Engineer: The target is a MerR family transcriptional regulator from Actinomycetes, with the sequence: MDIEDVGADRGEEPAGGAVDGQSRHMQVGVVADRLGLSIRTLHHWDEAGLVSPSARSAGGFRLYTEEDVDRLFTVRRMKPLGFTIEEMKQLLASLDALHDPSTSESEAAAARAFIAQCRQRAEESLTTLQQRLAWAVEFRDLLAALDTEQVRD

The starting minibinder is: QSPEEIIDLFYQLRERFIYSLEAALAAADGDGDDDEDDELIDAVDEFFREKLKRLKRYLEEQAAQ

In silico complex, binder last:
Amino acid sequence: MDIEDVGADRGEEPAGGAVDGQSRHMQVGVVADRLGLSIRTLHHWDEAGLVSPSARSAGGFRLYTEEDVDRLFTVRRMKPLGFTIEEMKQLLASLDALHDPSTSESEAAAARAFIAQCRQRAEESLTTLQQRLAWAVEFRDLLAALDTEQVRD
Amino acid sequence: QSPEEIIDLFYQLRERFIYSLEAALAAADGDGDDDEDDELIDAVDEFFREKLKRLKRYLEEQAAQ
Repeated sequence: MDIEDVGADRGEEPAGGAVDGQSRHMQVGVVADRLGLSIRTLHHWDEAGLVSPSARSAGGFRLYTEEDVDRLFTVRRMKPLGFTIEEMKQLLASLDALHDPSTSESEAAAARAFIAQCRQRAEESLTTLQQRLAWAVEFRDLLAALDTEQVRD
Repeated sequence: QSPEEIIDLFYQLRERFIYSLEAALAAADGDGDDDEDDELIDAVDEFFREKLKRLKRYLEEQAAQ
């Protein structure tokens, strides 16, 4: 029952009325906690032009939408694989180009080529991370064996 | 006043403090050891995260009474 909505938007909707009412705006701290990132990281990515909040509150606080968070998830996936800020910006731009119906075929081809390069880089980085995981497991197992050996003694 | 409003205010305070700290550190020398500044800022942000967890627990306990 929408009787509570008689005569207006109770602040649940932006005052403009044309803004997508399903788009939640989240403060940077909420986003940081949701993504397991620091506020410092999110400030840095905004300042670098990598992912900027879609809006600012009247008090000047960053306000992120779910679409902004989706872009942040993409960046979070790339960072542990060793991609630079500029490489991540180019990937986001390439993804945007492929979703834009007005993108020319030559632009789309360049976007696909860059994405393919990123895929190859990610596979190489993943192989390295898997090796590091294997070595970490070996060390953990060494320490566990030492504990068992000590108990027997 | 509501638990949601209190939590919202806490997030606003956290963001404003971190922003001010970033600005103050940048102004102090602009070319200090970026790793040291990052560690300080992250420690402060972690302090806020811990206090937020306690605040949420307190508010949940009050709602259950």

Analyst: All structures and changes in binding here are computed predictions, with no measurement to confirm them.

Engineer: In the first round, do E to V at position 15 and R to G at position 49 leave binding intact?

Analyst: No, they impair predicted binding. On the binder's first helix, E15 lies against target V28 and F61 and holds target R62 through a salt bridge and a backbone hydrogen bond. Valine can make neither bond. Binder R49, on the second helix, only grazes target D33, so position 15 is the likelier cause, though the edits aren't separated.

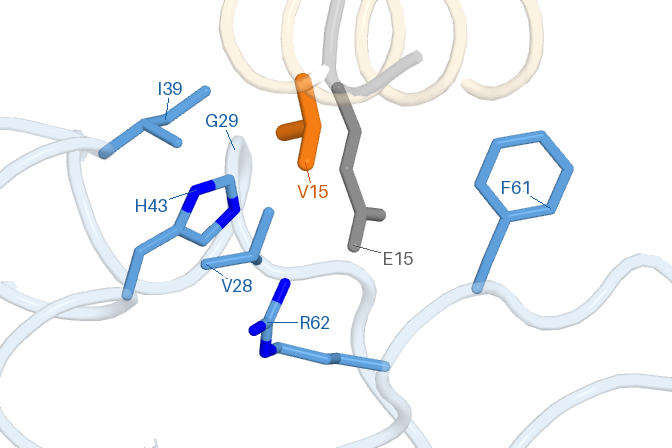
E to V at position 15, overlaid on the parent's pose, with the old side chain gray, the new one orange and target residues, including V28, F61 and R62, blue. In every panel, a dashed line is a polar contact in that particular model; some don't hold up in repeat predictions, and the text doesn't count them.

Engineer: If we introduce D to Q at position 38, should we expect the binder to improve?

Analyst: No, expect a decline. D38, on the binder's second helix, forms a salt bridge with target R40. The variant can't be placed reliably, but glutamine's lack of charge is a plausible reason.

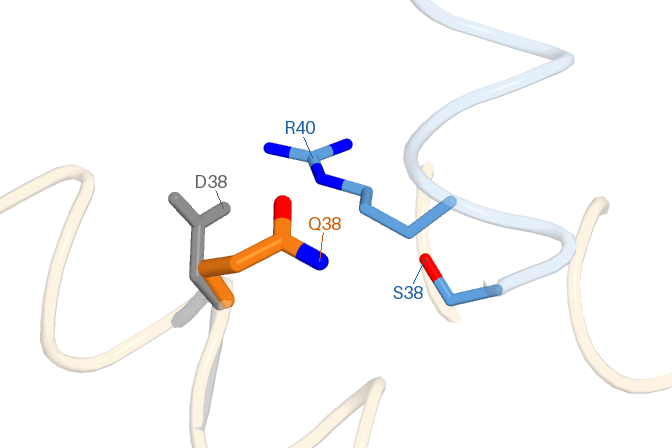
D to Q at position 38, overlaid on the parent's pose beside target S38 and R40.

Engineer: Is the variant with E to Q at position 15 and D to E at position 38 the better binder?

Analyst: No, it is predicted worse. Glutamine removes the charge facing target R62, while glutamate keeps the charge facing target R40 but on a longer side chain. Either could upset a salt bridge.

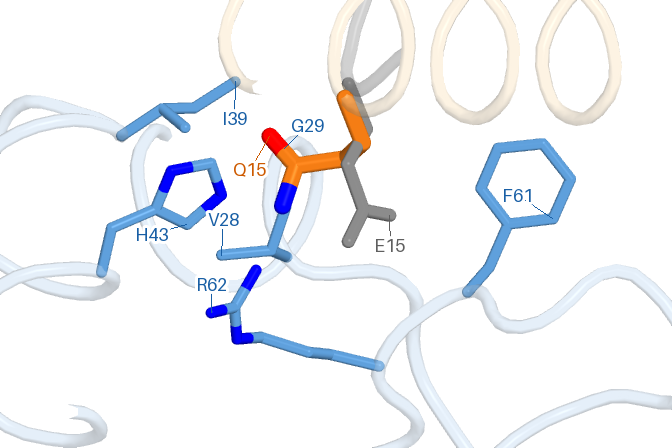
E to Q at position 15, overlaid on the parent's pose near target V28, F61 and R62.

Engineer: Is Q to M at position 12 with L to K at position 52 an upgrade or a downgrade?

Analyst: A predicted downgrade. Binder Q12 rests against target F61 and has a backbone hydrogen bond with target Q27, while binder L52 only brushes target D33. Methionine beside an aromatic ring and lysine near an acid both sound reasonable, and the contacts don't explain the decline.

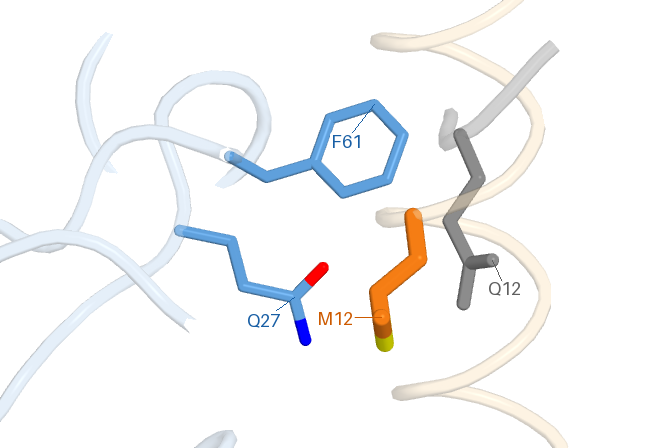
Q to M at position 12, with target Q27 and F61.

Engineer: Do Y to K at position 11 and E to Q at position 15 compromise recognition of the target?

Analyst: Yes, predicted recognition suffers. Binder Y11 covers target Q27, G29 and V30 and hydrogen bonds to target D33. A flexible lysine probably replaces that broad ring poorly, but the charge pairing with target R62 goes too, so the blame can't be assigned.

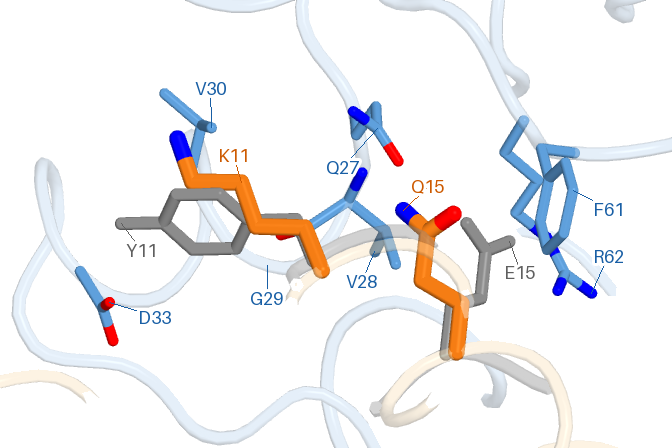
Y to K at position 11 and E to Q at position 15, overlaid on the parent's pose near target V30, D33 and R62.

Engineer: Does E to G at position 15, on its own, leave binding intact?

Analyst: No, it impairs modelled binding. Glycine has no side chain to meet target V28, F61 or R62, and it tends to destabilize helices. Both effects may contribute.

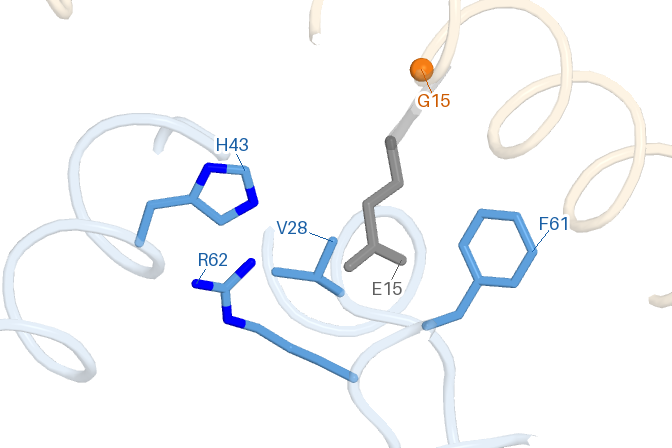
E to G at position 15, overlaid on the parent's pose near target V28, H43, F61 and R62.

Engineer: With R to K at position 14, should we expect an improvement?

Analyst: No, a decline is expected. Binder R14 forms a salt bridge with target D33 and leans on target I39. Lysine is also positive, which suggests that arginine's reach or its flat, hydrogen-bonding tip matters as well.

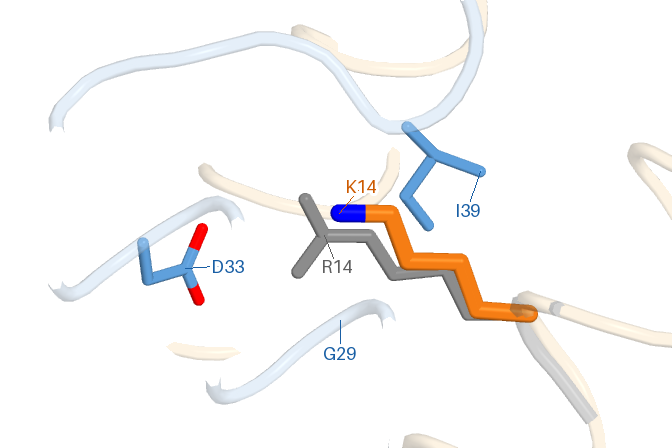
R to K at position 14, overlaid on the parent's pose near target G29, D33 and I39.

Engineer: Is the variant with A to K at position 23 the better binder?

Analyst: Yes, it is predicted better, and it replaces the starting design as the parent. Neither side chain at this first-helix position keeps a stable contact with the target. Elsewhere, binder D42 gains a hydrogen bond to target S38, and binder R16 loses one to the backbone of target G59. The benefit may be indirect, since no contact of the lysine explains it.

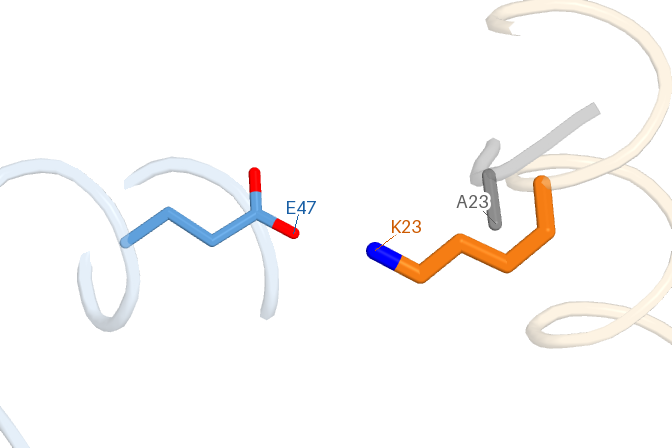
A to K at position 23, with target E47.

Engineer: On that parent, is D to M at position 45 an upgrade or a downgrade?

Analyst: A large predicted downgrade. D45, on the binder's second helix, sits against target I39 and hydrogen bonds to its backbone. Methionine could offer isoleucine a greasy surface, but probably can't replace that polar anchor.

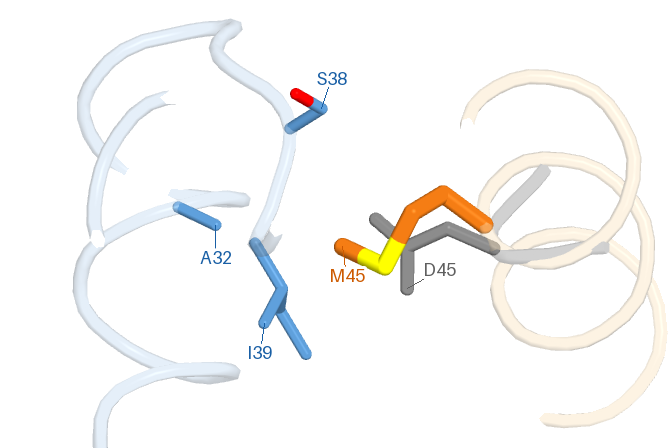
D to M at position 45, overlaid on the parent's pose near target A32, S38 and I39.

Engineer: Do E to M at position 22 and D to Q at position 38 compromise recognition?

Analyst: Yes, severely, in the prediction. In the parent, binder E22 and D38 both form salt bridges with target R40, and they hydrogen bond to target H43 and H44, respectively. Neutralizing both may leave that arginine without an adequate partner.

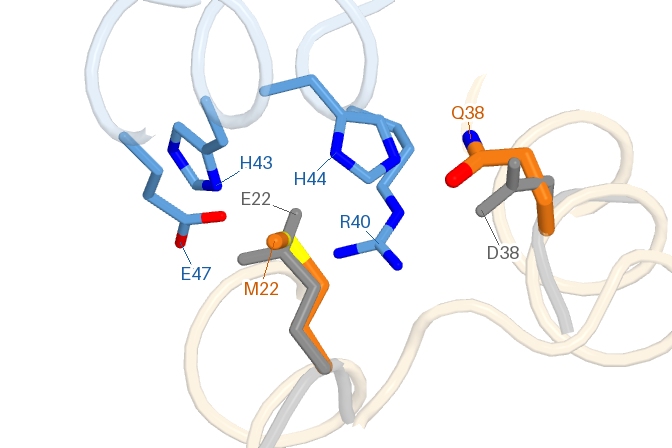
E to M at position 22 and D to Q at position 38, overlaid on the parent's pose near target R40, H43, H44 and E47.

Engineer: Do D to Q at position 38 and K to E at position 53 leave binding intact?

Analyst: No, predicted binding is badly impaired. Binder position 38 again loses the charge that pairs with target R40. K53, on the binder's second helix, has no lasting contact with the target, so its share is unclear.

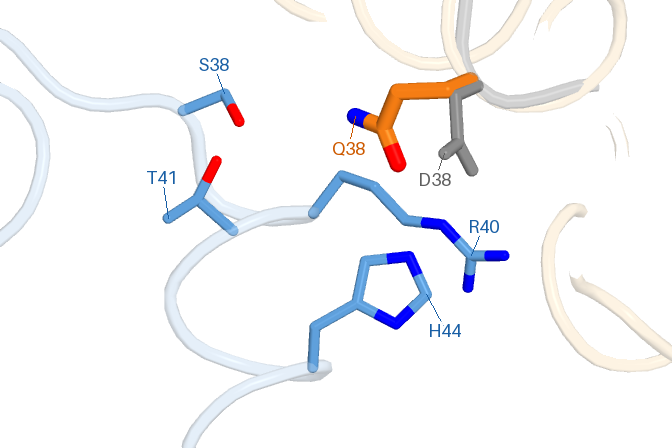
D to Q at position 38, overlaid on the parent's pose near target S38, R40, T41 and H44.

Engineer: If we introduce only D to Q at position 38 into this parent, should we expect an improvement?

Analyst: No, expect a decline, as in the starting design. Binder D38 here engages both R40 and H44 on the target. An amide can still form hydrogen bonds, so the repeated result points toward a need for negative charge.

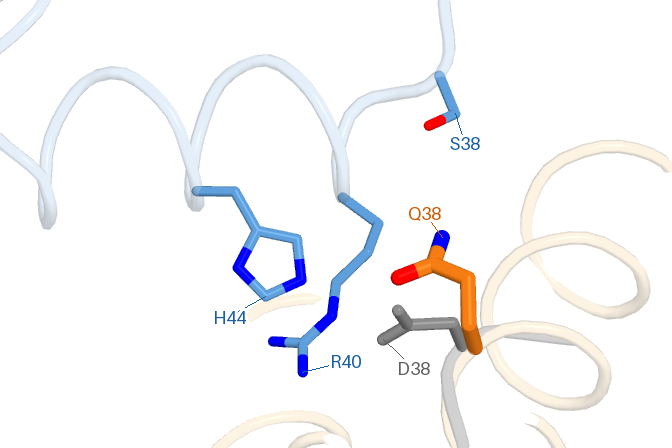
D to Q at position 38, overlaid on the parent's pose beside target S38, R40 and H44.

Engineer: Do E to Q at position 15 and D to A at position 42 make a better binder?

Analyst: No, it is predicted far worse. Glutamine can't keep the salt bridge to target R62, and alanine can't keep the hydrogen bond to target S38. That may loosen both binder helices at once, though the variant has no dependable bound structure to show it.

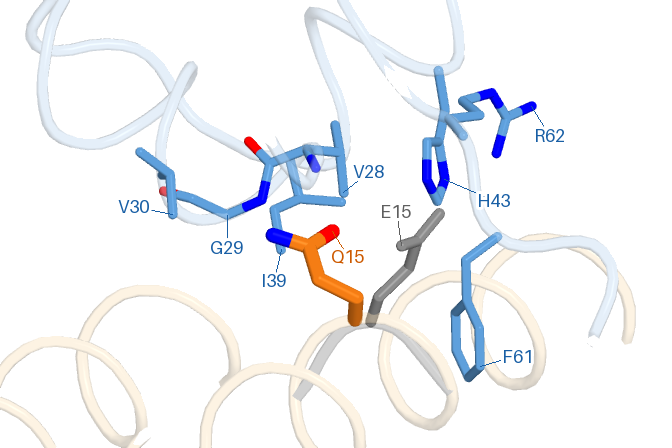
E to Q at position 15, overlaid on the parent's pose among target V28, I39, F61 and R62.

Engineer: Is E to M at position 22 with K to E at position 53 an upgrade or a downgrade?

Analyst: A large predicted upgrade, and both edits join K23 in the new parent. Binder M22 still lies against target R40 and H43. It gives up glutamate's salt bridge and hydrogen bond to them, but also removes a negative charge close to target E47. Binder Y19 now settles against target I39 and H43 and hydrogen bonds to target R62. Binder position 53 still has no stable contact.

Engineer: Which edit deserves the credit?

Analyst: Neither is isolated, and each ranks far worse when paired with glutamine at position 38. One inference is that relieving the repulsion from target E47 pays off only while binder D38 holds target R40.

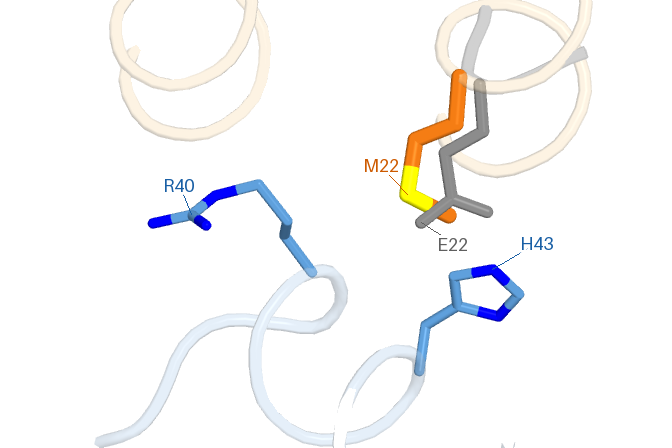
E to M at position 22, with target R40 and H43.

Engineer: Does D to E at position 8 compromise recognition?

Analyst: No, predicted recognition is essentially unaffected, and the parent stays. D8, early in the binder's first helix, hydrogen bonds to target Q27, whereas the longer glutamate only skims it. That bond appears to contribute little.

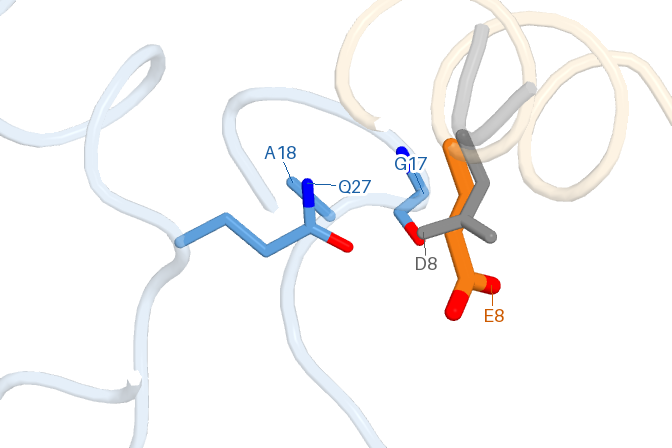
D to E at position 8, with target G17, A18 and Q27.

Engineer: Does Q to H at position 12 leave binding intact?

Analyst: No, computed binding is impaired. In this parent, binder Q12 simply rests on target F61. Histidine keeps that contact and adds packing and hydrogen bonding with target Q27. The contacts don't explain the loss, a reminder that a busier interface need not rank higher.

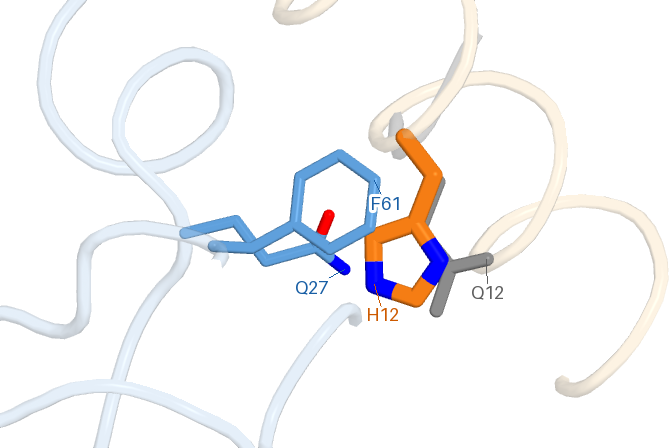
Q to H at position 12, with target Q27 and F61.

Engineer: If we introduce E to D at position 15 and D to E at position 42, should we expect an improvement?

Analyst: No, expect a steep decline. Binder E15 reaches both the backbone and side chain of target R62, while binder D42 now has a salt bridge to target R40 alongside its hydrogen bond to target S38. Both edits preserve charge, so side-chain length probably matters at one or both positions.

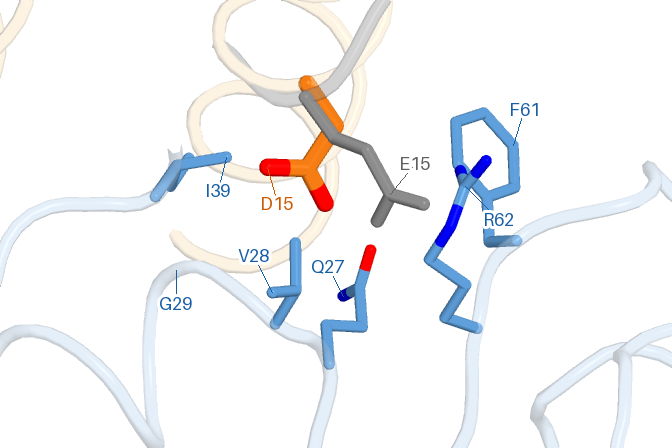
E to D at position 15, overlaid on the parent's pose near target V28, F61 and R62.

Engineer: Which design is best overall?

Analyst: The one carrying E to M at position 22, A to K at position 23 and K to E at position 53. It is predicted to bind far better than the start, with a confidently modelled interface.

Its sequence is: QSPEEIIDLFYQLRERFIYSLMKALAAADGDGDDDEDDELIDAVDEFFREKLERLKRYLEEQAAQ

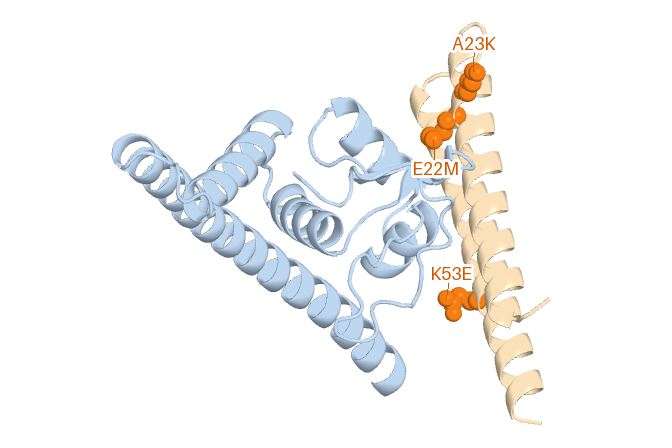
The whole final complex, with the target pale blue, the binder pale orange and the changed side chains M22, K23 and E53 as orange spheres.

Engineer: What does this target want from a binder?

Analyst: The predictions favor well-placed acids on the binder: E15 facing target R62, D38 and D42 around target R40, and D45 at the backbone of target I39. They favor arginine at position 14 for target D33, and glutamine at position 12 beside target F61. The best design also lays the aromatic Y11 over target G29 and V30, and Y19 against target I39, H43 and R62. Its neutral M22 meets target R40 and H43, a choice supported only together with binder E53, while binder K23 helps without a stable contact.

The predictions argue against stripping the acid from positions 15, 38 or 45, using lysine at 14, or using histidine at 12. Position 8 accepts either acid, but swapping acid lengths at 15 and 42 together is strongly disfavored, so matching charge alone appears not to be enough.